The target is glutathione S-transferase.

Target sequence: MKLYYTPGVCSMAVHIALREAGLPVTLAKVDLLRHKLAEPENGTDDYYTINPRGYVPLLQLDDGSRHTEAASLLQYIADLVPERALLPAAGTRERLEATGWITLVSTELHKVFSPWLWHKETAQSTQDECKARLHRRFSELDQHLQTRHYLMGDTFTVADAYCFTIVGWARILKLPLNDYPALQQYLSRVAARPAVQEAMRAEGLVRD

Starting minibinder sequence: SNREEAEQLESLTELILLKTDDPEVRRRARYALRRAREGQRTGLVDVTAEYKEMEDLVMRVFAQS

In silico complex, binder last:
């Protein structure tokens, strides 16, 4: 499989999941300021020929098919290696809970950043509401994590790969996390996982 | 303080250097990085303009994520 990625953006959640799954992956770095591949493919470096929307992540499967949407890709990757328990079995209450967390990260965290807080043109009142919503969700996550190592309890799932990646964006926007000590410990706990370190190092986010 | 702002600029600029091979952006980033490192050493460098420039670039990248 080939993952089209940019260092530290939401594609890192999919990258982490692939490393946690022990699945072989080829990394294709995308320059999102230029919409170009770092390494040309088939005689071109134009990323729009691969993904017309120009976004990352994009996961190319071994059959050549191409798929987007981090939340969907995480579930697909987890289900390729059910023995790794990166997601509870389909049809269980535990699966409902885990996909609930993936959905919460997607709709209540990720989509508060992407269309609003990353854009200078967003009205100040909308920016203020977005930040207030994030702080409410961080407080809820902090409370949940006071008695749990991960979102689902003692076991890491692909929901944690997503949550870790998106919550980490708070530092870039200087959103303070000092009121959320359990959430901060959780971020350190996820970061310390060998597969997460491997992904971050491959993306250049951690120095050797 | 000027040292704290310089430290913040260095971190932000290193993120840009990871994300793009655009020669003009990299030239601006390397300049910002030199200013940030001097500011950390001396405390005498105002990096406000460089920080705004690098912040704008980071936001453009993440907006596509």
């Amino acid at each position: 499989m080939k993952l089209y990625y940019t260092p530290g953006v939401c594609s890192m959640a999919v990258h982490i999941a692939l490393r946690e799954a022990g699945l072989p992956v080829t990394l294709a770095k995308v320059d999102l300021l230029r919409h170009k591949l770092a390494e040309p493919e088939n005689g071109t470096d134009d990323y729009y020929t691969i993904n017309p929307r120009g976004y990352v992540p994009l996961l190319q499967l071994d059959d050549g098919s191409r798929h987007t949407e981090a939340a969907s890709l995480l579930q697909y990757i987890a289900d390729l290696v059910p023995e790794r328990a990166l997601l509870p079995a389909a049809g269980t209450r535990e699966r409902l809970e885990a996909t609930g967390w993936i959905t919460l990260v997607s709709t209540e965290l990720h989509k508060v950043f992407s269309p609003w807080l990353w854009h200078k043109e967003t009205a100040q009142s909308t920016q203020d509401e977005c930040k207030a919503r994030l702080h409410r969700r961080f407080s809820e996550l902090d409370q949940h994590l006071q008695t749990r190592h991960y979102l689902m309890g003692d076991t890491f799932t692909v929901a944690d790969a997503y949550c870790f990646t998106i919550v980490g964006w708070a530092r870039i926007l200087k959103l303070p996390l000092n009121d959320y000590p359990a959430l901060q410990q959780y971020l350190s706990r996820v970061a310390a996982r060998p597969a997460v370190q491997e992904a971050m190092r491959a993306e250049g986010l951690v120095r050797d | 303080s000027n040292r704290e702002e310089a430290e913040q600029l260095e971190s932000l600029t290193e993120l840009i250097l990871l994300k793009t091979d655009d020669p003009e952006v990299r030239r601006r980033a390397r300049y910002a990085l030199r200013r940030a490192r001097e500011g950390q050493r001396t405390g005498l460098v105002d990096v406000t303009a460089e920080y705004k420039e690098m912040e704008d670039l980071v936001m453009r990248v993440f907006a596509q994520s």

All structures and binding changes here were computed, not measured.

The first variant changed Asp22 to Tyr in a binder loop, where the aspartate rested against the target's Arg34. Binding was expected to be weaker than the starting design's, so that design remained the current lead. Tyrosine lay against the same arginine, and the contacts did not explain the decline.

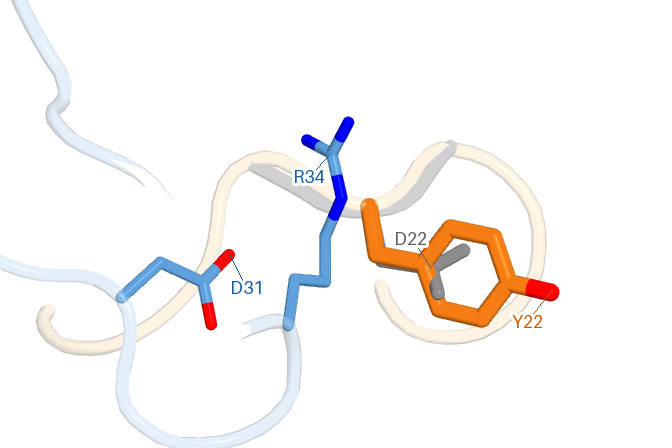
Asp22 to Tyr, with the old side chain in gray, the new one in orange, and target residues Asp31 and Arg34 in blue. Each close-up shows one of several predicted models, with close polar atoms joined by dashes; the text counts only contacts that most of the models share.

In the same loop, Thr20 to Phe replaced a residue that hydrogen-bonded to the target's Asp31 and touched its Leu33. The model suggested far lower affinity, and the mutation was dropped. Phenylalanine kept the Leu33 contact but had no hydroxyl to offer Asp31. The binder's Asp21 now sat close to that like-charged residue, while its Val61 and Gln64 lost links to target Leu33 and Leu32, respectively. The missing hydrogen bond and charge repulsion probably both contributed.

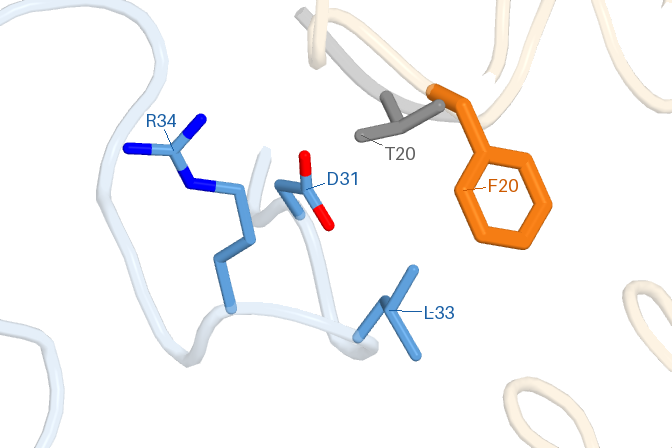
Thr20 to Phe, beside target residues Asp31, Leu33 and Arg34.

Ser11 to Tyr altered a position in the binder's first helix that had no lasting contact with the target. Following this mutation, the target was predicted to be bound better, and the variant became the current lead. Tyrosine settled against target Arg171 and Ile172, and binder Leu12 also reached Ile172. Binder Gln8 traded its hydrogen bond with target Lys174 for packing and bonded to the Arg171 backbone. The ring likely helped by covering surface that serine was too short to reach.

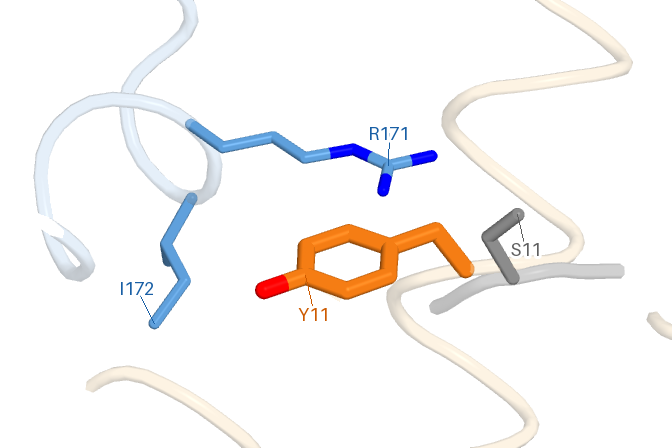
Ser11 to Tyr, beside target residues Arg171 and Ile172.

Further along that helix came Leu18 to Phe. The leucine lay against the target's Pro7 and Gly204, and its backbone hydrogen-bonded to target Lys29. Expected binding was weaker than the current lead's, so leucine stayed. Phenylalanine preserved the backbone bond and the Gly204 contact but lost Pro7, suggesting that a flat ring fitted this spot less well than a branched chain.

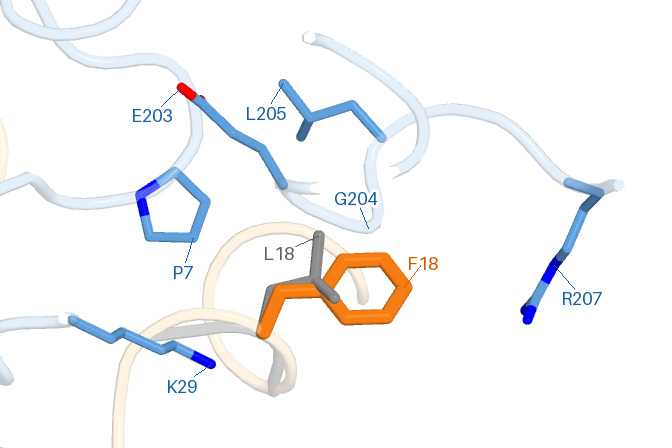
Leu18 to Phe, among target residues including Pro7, Lys29 and Gly204.

Leu15 to Pro removed a first-helix side chain that touched the target's Ile172. The model left affinity about where it was, and the current lead stood. Proline made no consistent contact, and binder Leu12 and Val58 also lost touch with Ile172, while binder Gln8 gained a hydrogen bond to target Arg171. Proline usually strains a helix, so the contacts did not readily explain this tolerance.

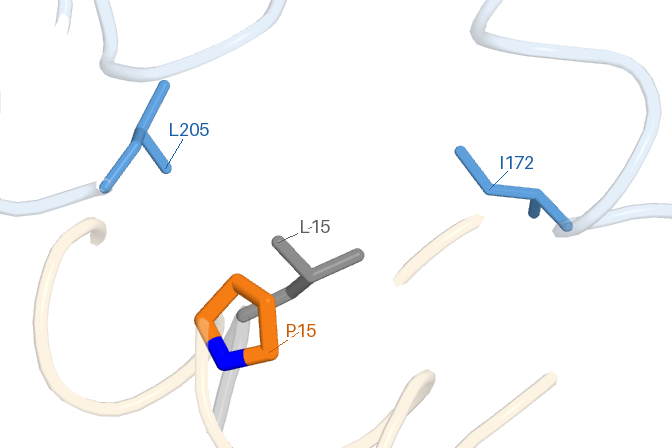
Leu15 to Pro, near target residues Ile172 and Leu205.

Asp22 to Gly took away the binder loop side chain that leaned on the target's Arg34. The target was predicted to be bound about as well as before, and the mutation was not kept. Glycine only grazed target Asp31 and Arg34. Since tyrosine had retained the Arg34 contact and fared worse, that contact alone seemed to count for little.

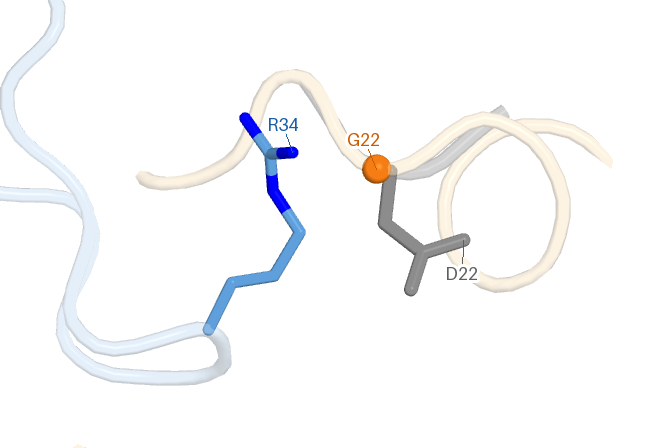
Asp22 to Gly, near the target's Arg34.

In the binder's third helix, Met59 to Arg replaced a side chain lying across the target's Trp118, His119 and Lys120. Binding was expected to be on par with that of the current lead, which was retained. Arginine still touched Trp118 and hydrogen-bonded to the backbone of target Leu117. That bond may have offset the losses, which included a salt bridge between binder Asp56 and target Lys120.

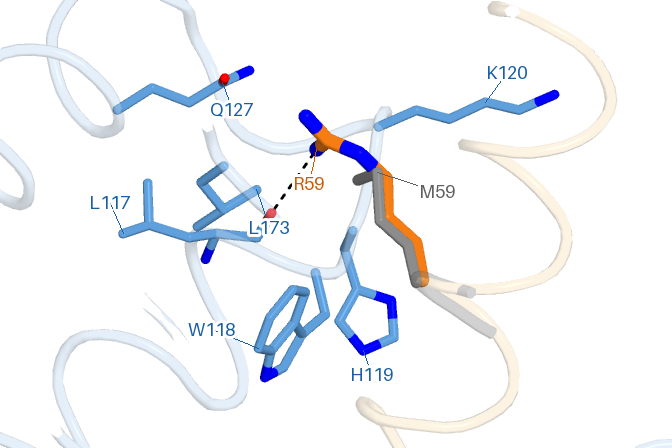
Met59 to Arg, with target residues including Leu117, Trp118, His119 and Lys120.

Ala63 to Ser added a hydroxyl where the third helix just brushed the target's Tyr55, Trp118 and His119. The model suggested essentially unchanged affinity, so alanine stayed. Serine skimmed the same residues, apparently too short to find a useful partner.

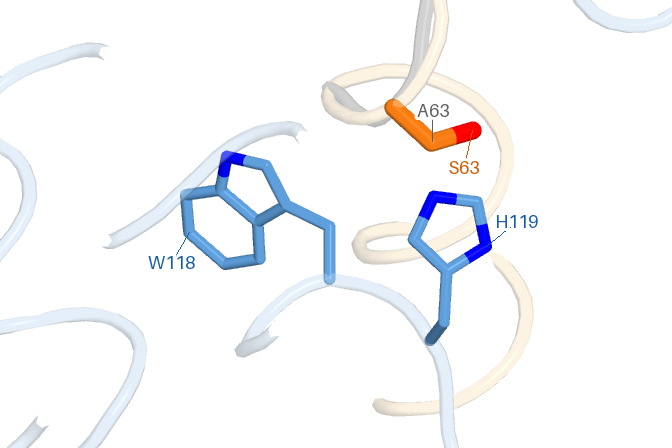
Ala63 to Ser, near target residues Trp118 and His119.

Lys19 to Gln changed the end of the first helix, where lysine sat against the target's Thr6 and Pro7 and hydrogen-bonded to the Pro7 backbone. With this mutation, the target was predicted to be held more tightly, and the variant became the current lead, carrying Tyr11 with it. Glutamine made the same contacts, while binder Leu15 lost touch with target Ile172. The contacts did not explain the gain, though a neutral amide may cost less to withdraw from water than a charged amine.

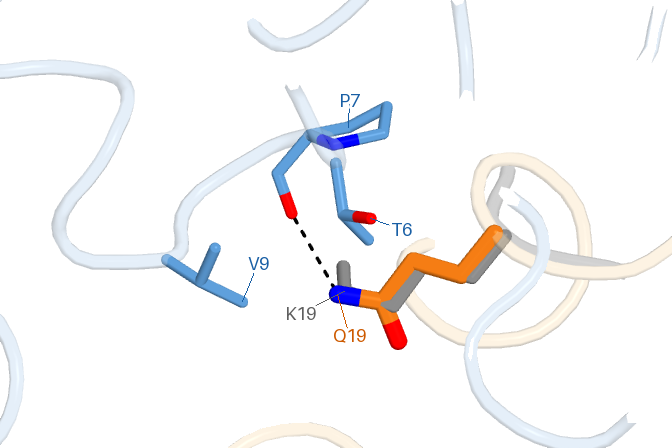
Lys19 to Gln, beside target residues Thr6, Pro7 and Val9.

Glu14 to Tyr replaced a first-helix residue that formed a salt bridge with the target's Arg207. For this variant, expected binding roughly matched the current lead's, and glutamate was kept. Tyrosine lay against Arg207 and hydrogen-bonded to the backbone of target Gly204, while binder Leu15 regained target Ile172. This looked like an even trade for the charge pair.

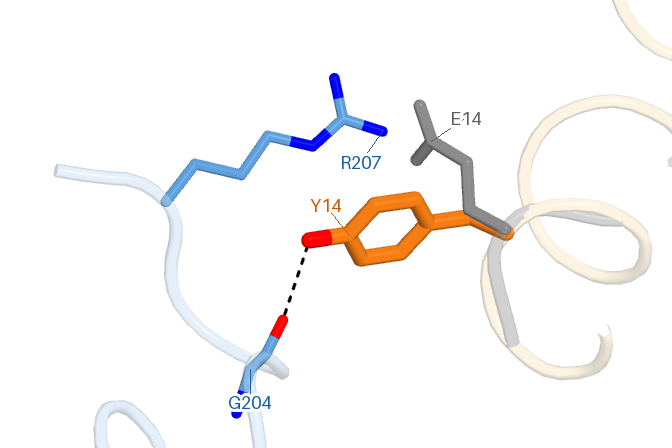
Glu14 to Tyr, beside target residues Gly204 and Arg207.

Ala63 to Tyr put a large ring where the current lead made only glancing contact with the target's Trp118 and His119. Modelled affinity stayed about level, and the variant was set aside. Tyrosine packed against both residues and target Pro115. However, binder Met59 left His119, and binder Gln64 and Ser65 lost backbone hydrogen bonds to target Val56 and His110, respectively, possibly cancelling the benefit.

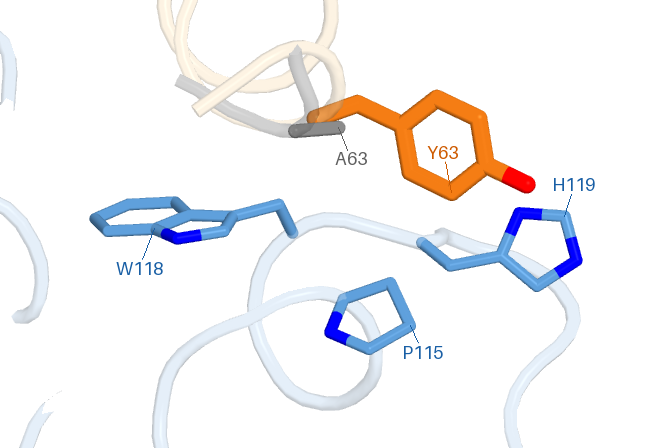
Ala63 to Tyr, with target residues Pro115, Trp118 and His119.

Val61 to Lys introduced a charge where the third helix met the target's Leu32 and Leu33. The target was predicted to be bound less well than by the current lead, so valine remained. Lysine touched only Leu33, and other losses included binder Thr20's contact with that leucine and binder Ser65's hydrogen bond to target Cys10. A long, charged side chain probably suited this hydrophobic patch poorly and unsettled nearby contacts.

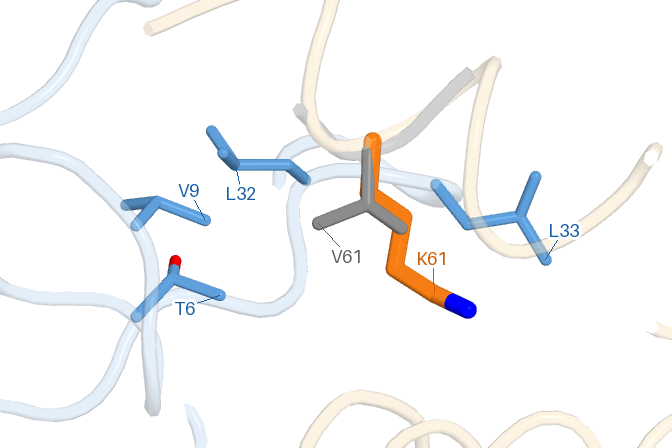
Val61 to Lys, among target residues Thr6, Val9, Leu32 and Leu33.

Ser65 to Leu changed the binder's last residue. Serine touched the target's Val9 and Cys10, hydrogen-bonded to the Cys10 backbone, and used its own backbone to bond with target His110 and Ser114. Binding was expected to resemble the current lead's, and the mutation was not adopted. Leucine gave up those bonds and nestled against target Val9, Cys10 and Val56, while binder Gln64 loosened its hold on target Leu32 and Tyr55. Hydrophobic packing may have made up the difference.

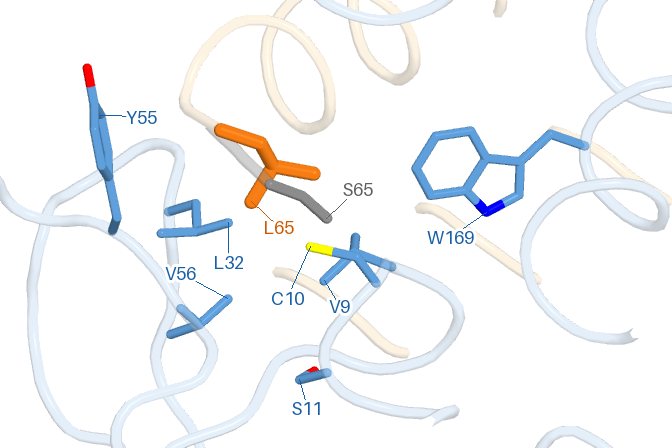
Ser65 to Leu, with target residues including Val9, Cys10 and Val56.

Gln64 to Asn shortened a third-helix residue that touched the target's Leu32 and Tyr55 and hydrogen-bonded to its His35 and the backbone at Leu32 and Val56. The model indicated little change in affinity, and glutamine stayed. Asparagine kept only the Leu32 packing and the His35 bond, while binder Leu15 returned to target Ile172. The lost bonds perhaps offered little over bonding to water.

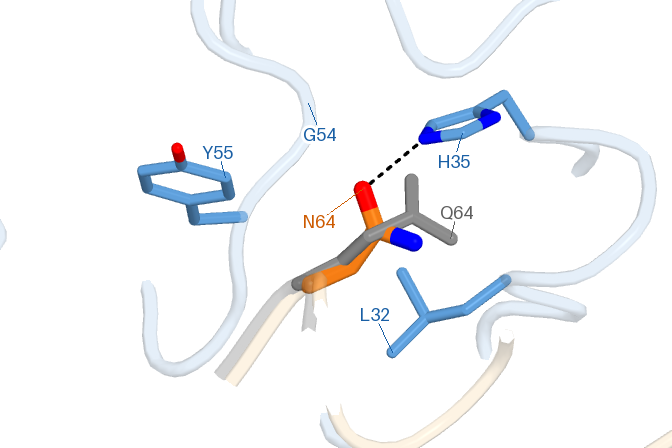
Gln64 to Asn, beside target residues Leu32, His35, Gly54 and Tyr55.

Ser65 to Ile again replaced the binder's terminal serine, with its links to target Val9, Cys10, His110 and Ser114. The target was predicted to be bound about equally well, leaving the current lead in place. Isoleucine lost the hydrogen bonds and packed against target Val9, Cys10 and Trp169. As with leucine, nonpolar contact seemed able to stand in for polar bonding.

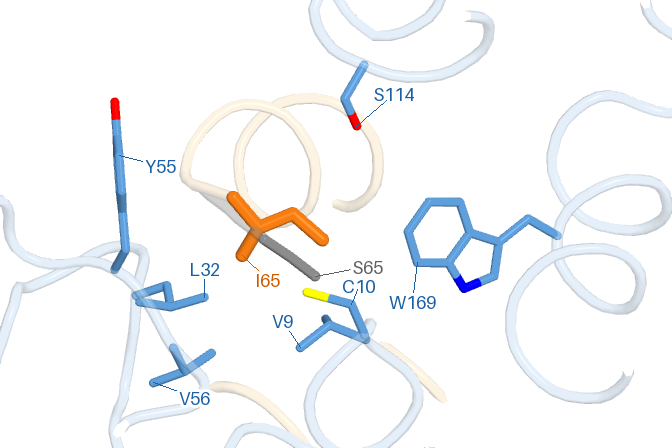
Ser65 to Ile, with target residues including Val9, Cys10 and Trp169.

Early in the first helix, Glu5 to Met replaced the salt-bridge partner of the target's Lys174. Expected binding was comparable to the current lead's, and the mutation was not carried forward. Methionine found no stable contact, which suggested that the salt bridge had contributed little, as is common for charge pairs exposed to water.

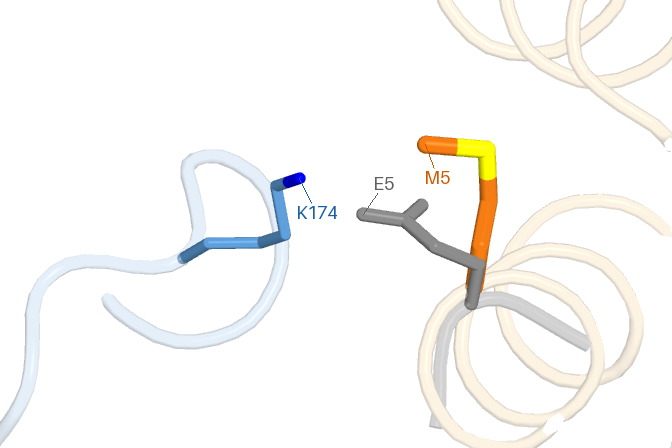
Glu5 to Met, near the target's Lys174.

Met59 to Arg was then made in the binder carrying Gln19, where methionine still lay across the target's Trp118, His119 and Lys120. The model again put affinity about where it had been, and methionine was kept. Arginine touched Trp118 and bonded to the target's Leu117 backbone, while binder Ala63 picked up His119. The exchange of packing for a hydrogen bond appeared balanced in both backgrounds.

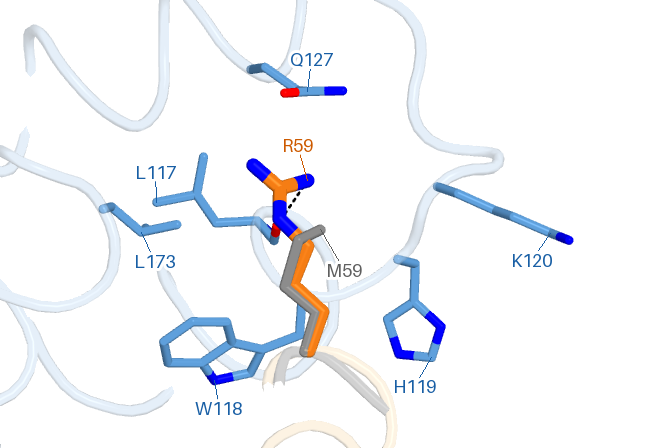
Met59 to Arg, beside target residues including Leu117, Trp118 and His119.

Ala63 to Lys lengthened the binder side chain at the fringe of the target's Trp118 and His119. Following this mutation, the target was predicted to be bound about as well as by the current lead, which stood. Lysine reached His119, while binder Glu14 lost its salt bridge to target Arg207. Together with serine and tyrosine, this suggested a position with little preference.

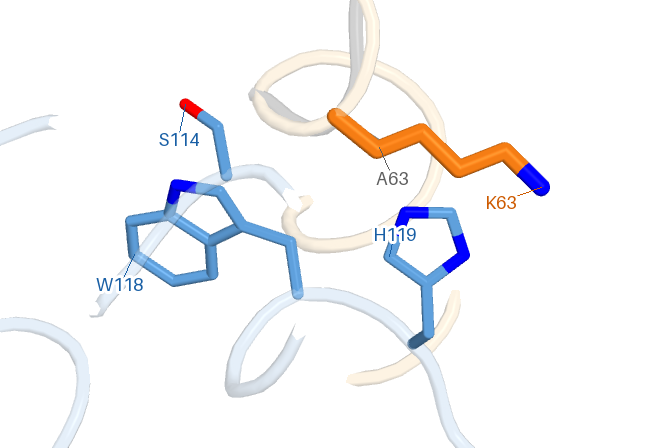
Ala63 to Lys, near target residues Ser114, Trp118 and His119.

The best design overall combined Ser11 to Tyr with Lys19 to Gln. It was predicted to bind far better than the starting design, and its interface was modelled with confidence.

Final sequence: SNREEAEQLEYLTELILLQTDDPEVRRRARYALRRAREGQRTGLVDVTAEYKEMEDLVMRVFAQS

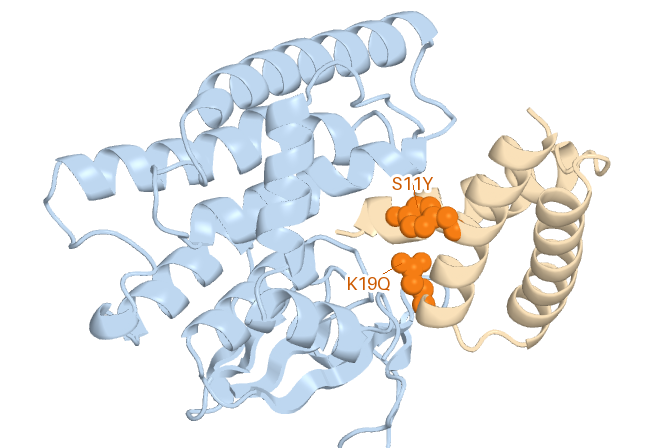
The final complex, with the target in pale blue, the binder in pale orange, and the binder's Tyr11 and Gln19 side chains as orange spheres.

Against this target, the predictions favored a binder that engaged through its first helix, the following loop and its third helix. In the first helix, they preferred a large aromatic tyrosine at position 11 over target Arg171 and Ile172, a branched leucine at 18 against target Pro7 and Gly204, and a neutral glutamine at 19 bonding to the Pro7 backbone. In the loop, they favored a small hydrogen-bonding threonine at 20, facing target Asp31. In the third helix, they favored a compact hydrophobic valine at 61 against target Leu32 and Leu33. Binder Phe62 lay among target Gly8, Val9, Trp118, Trp169 and Ile172 and looked central, although no variant tested it.

Binder positions 5, 14, 15, 59, 63, 64 and 65 accepted the substitutions tried without a predicted gain, even when new contacts appeared. The changes to avoid, according to the predictions, were aromatic rings at binder positions 18, 22 and especially 20, and a charged lysine at 61 against the target's pair of leucines.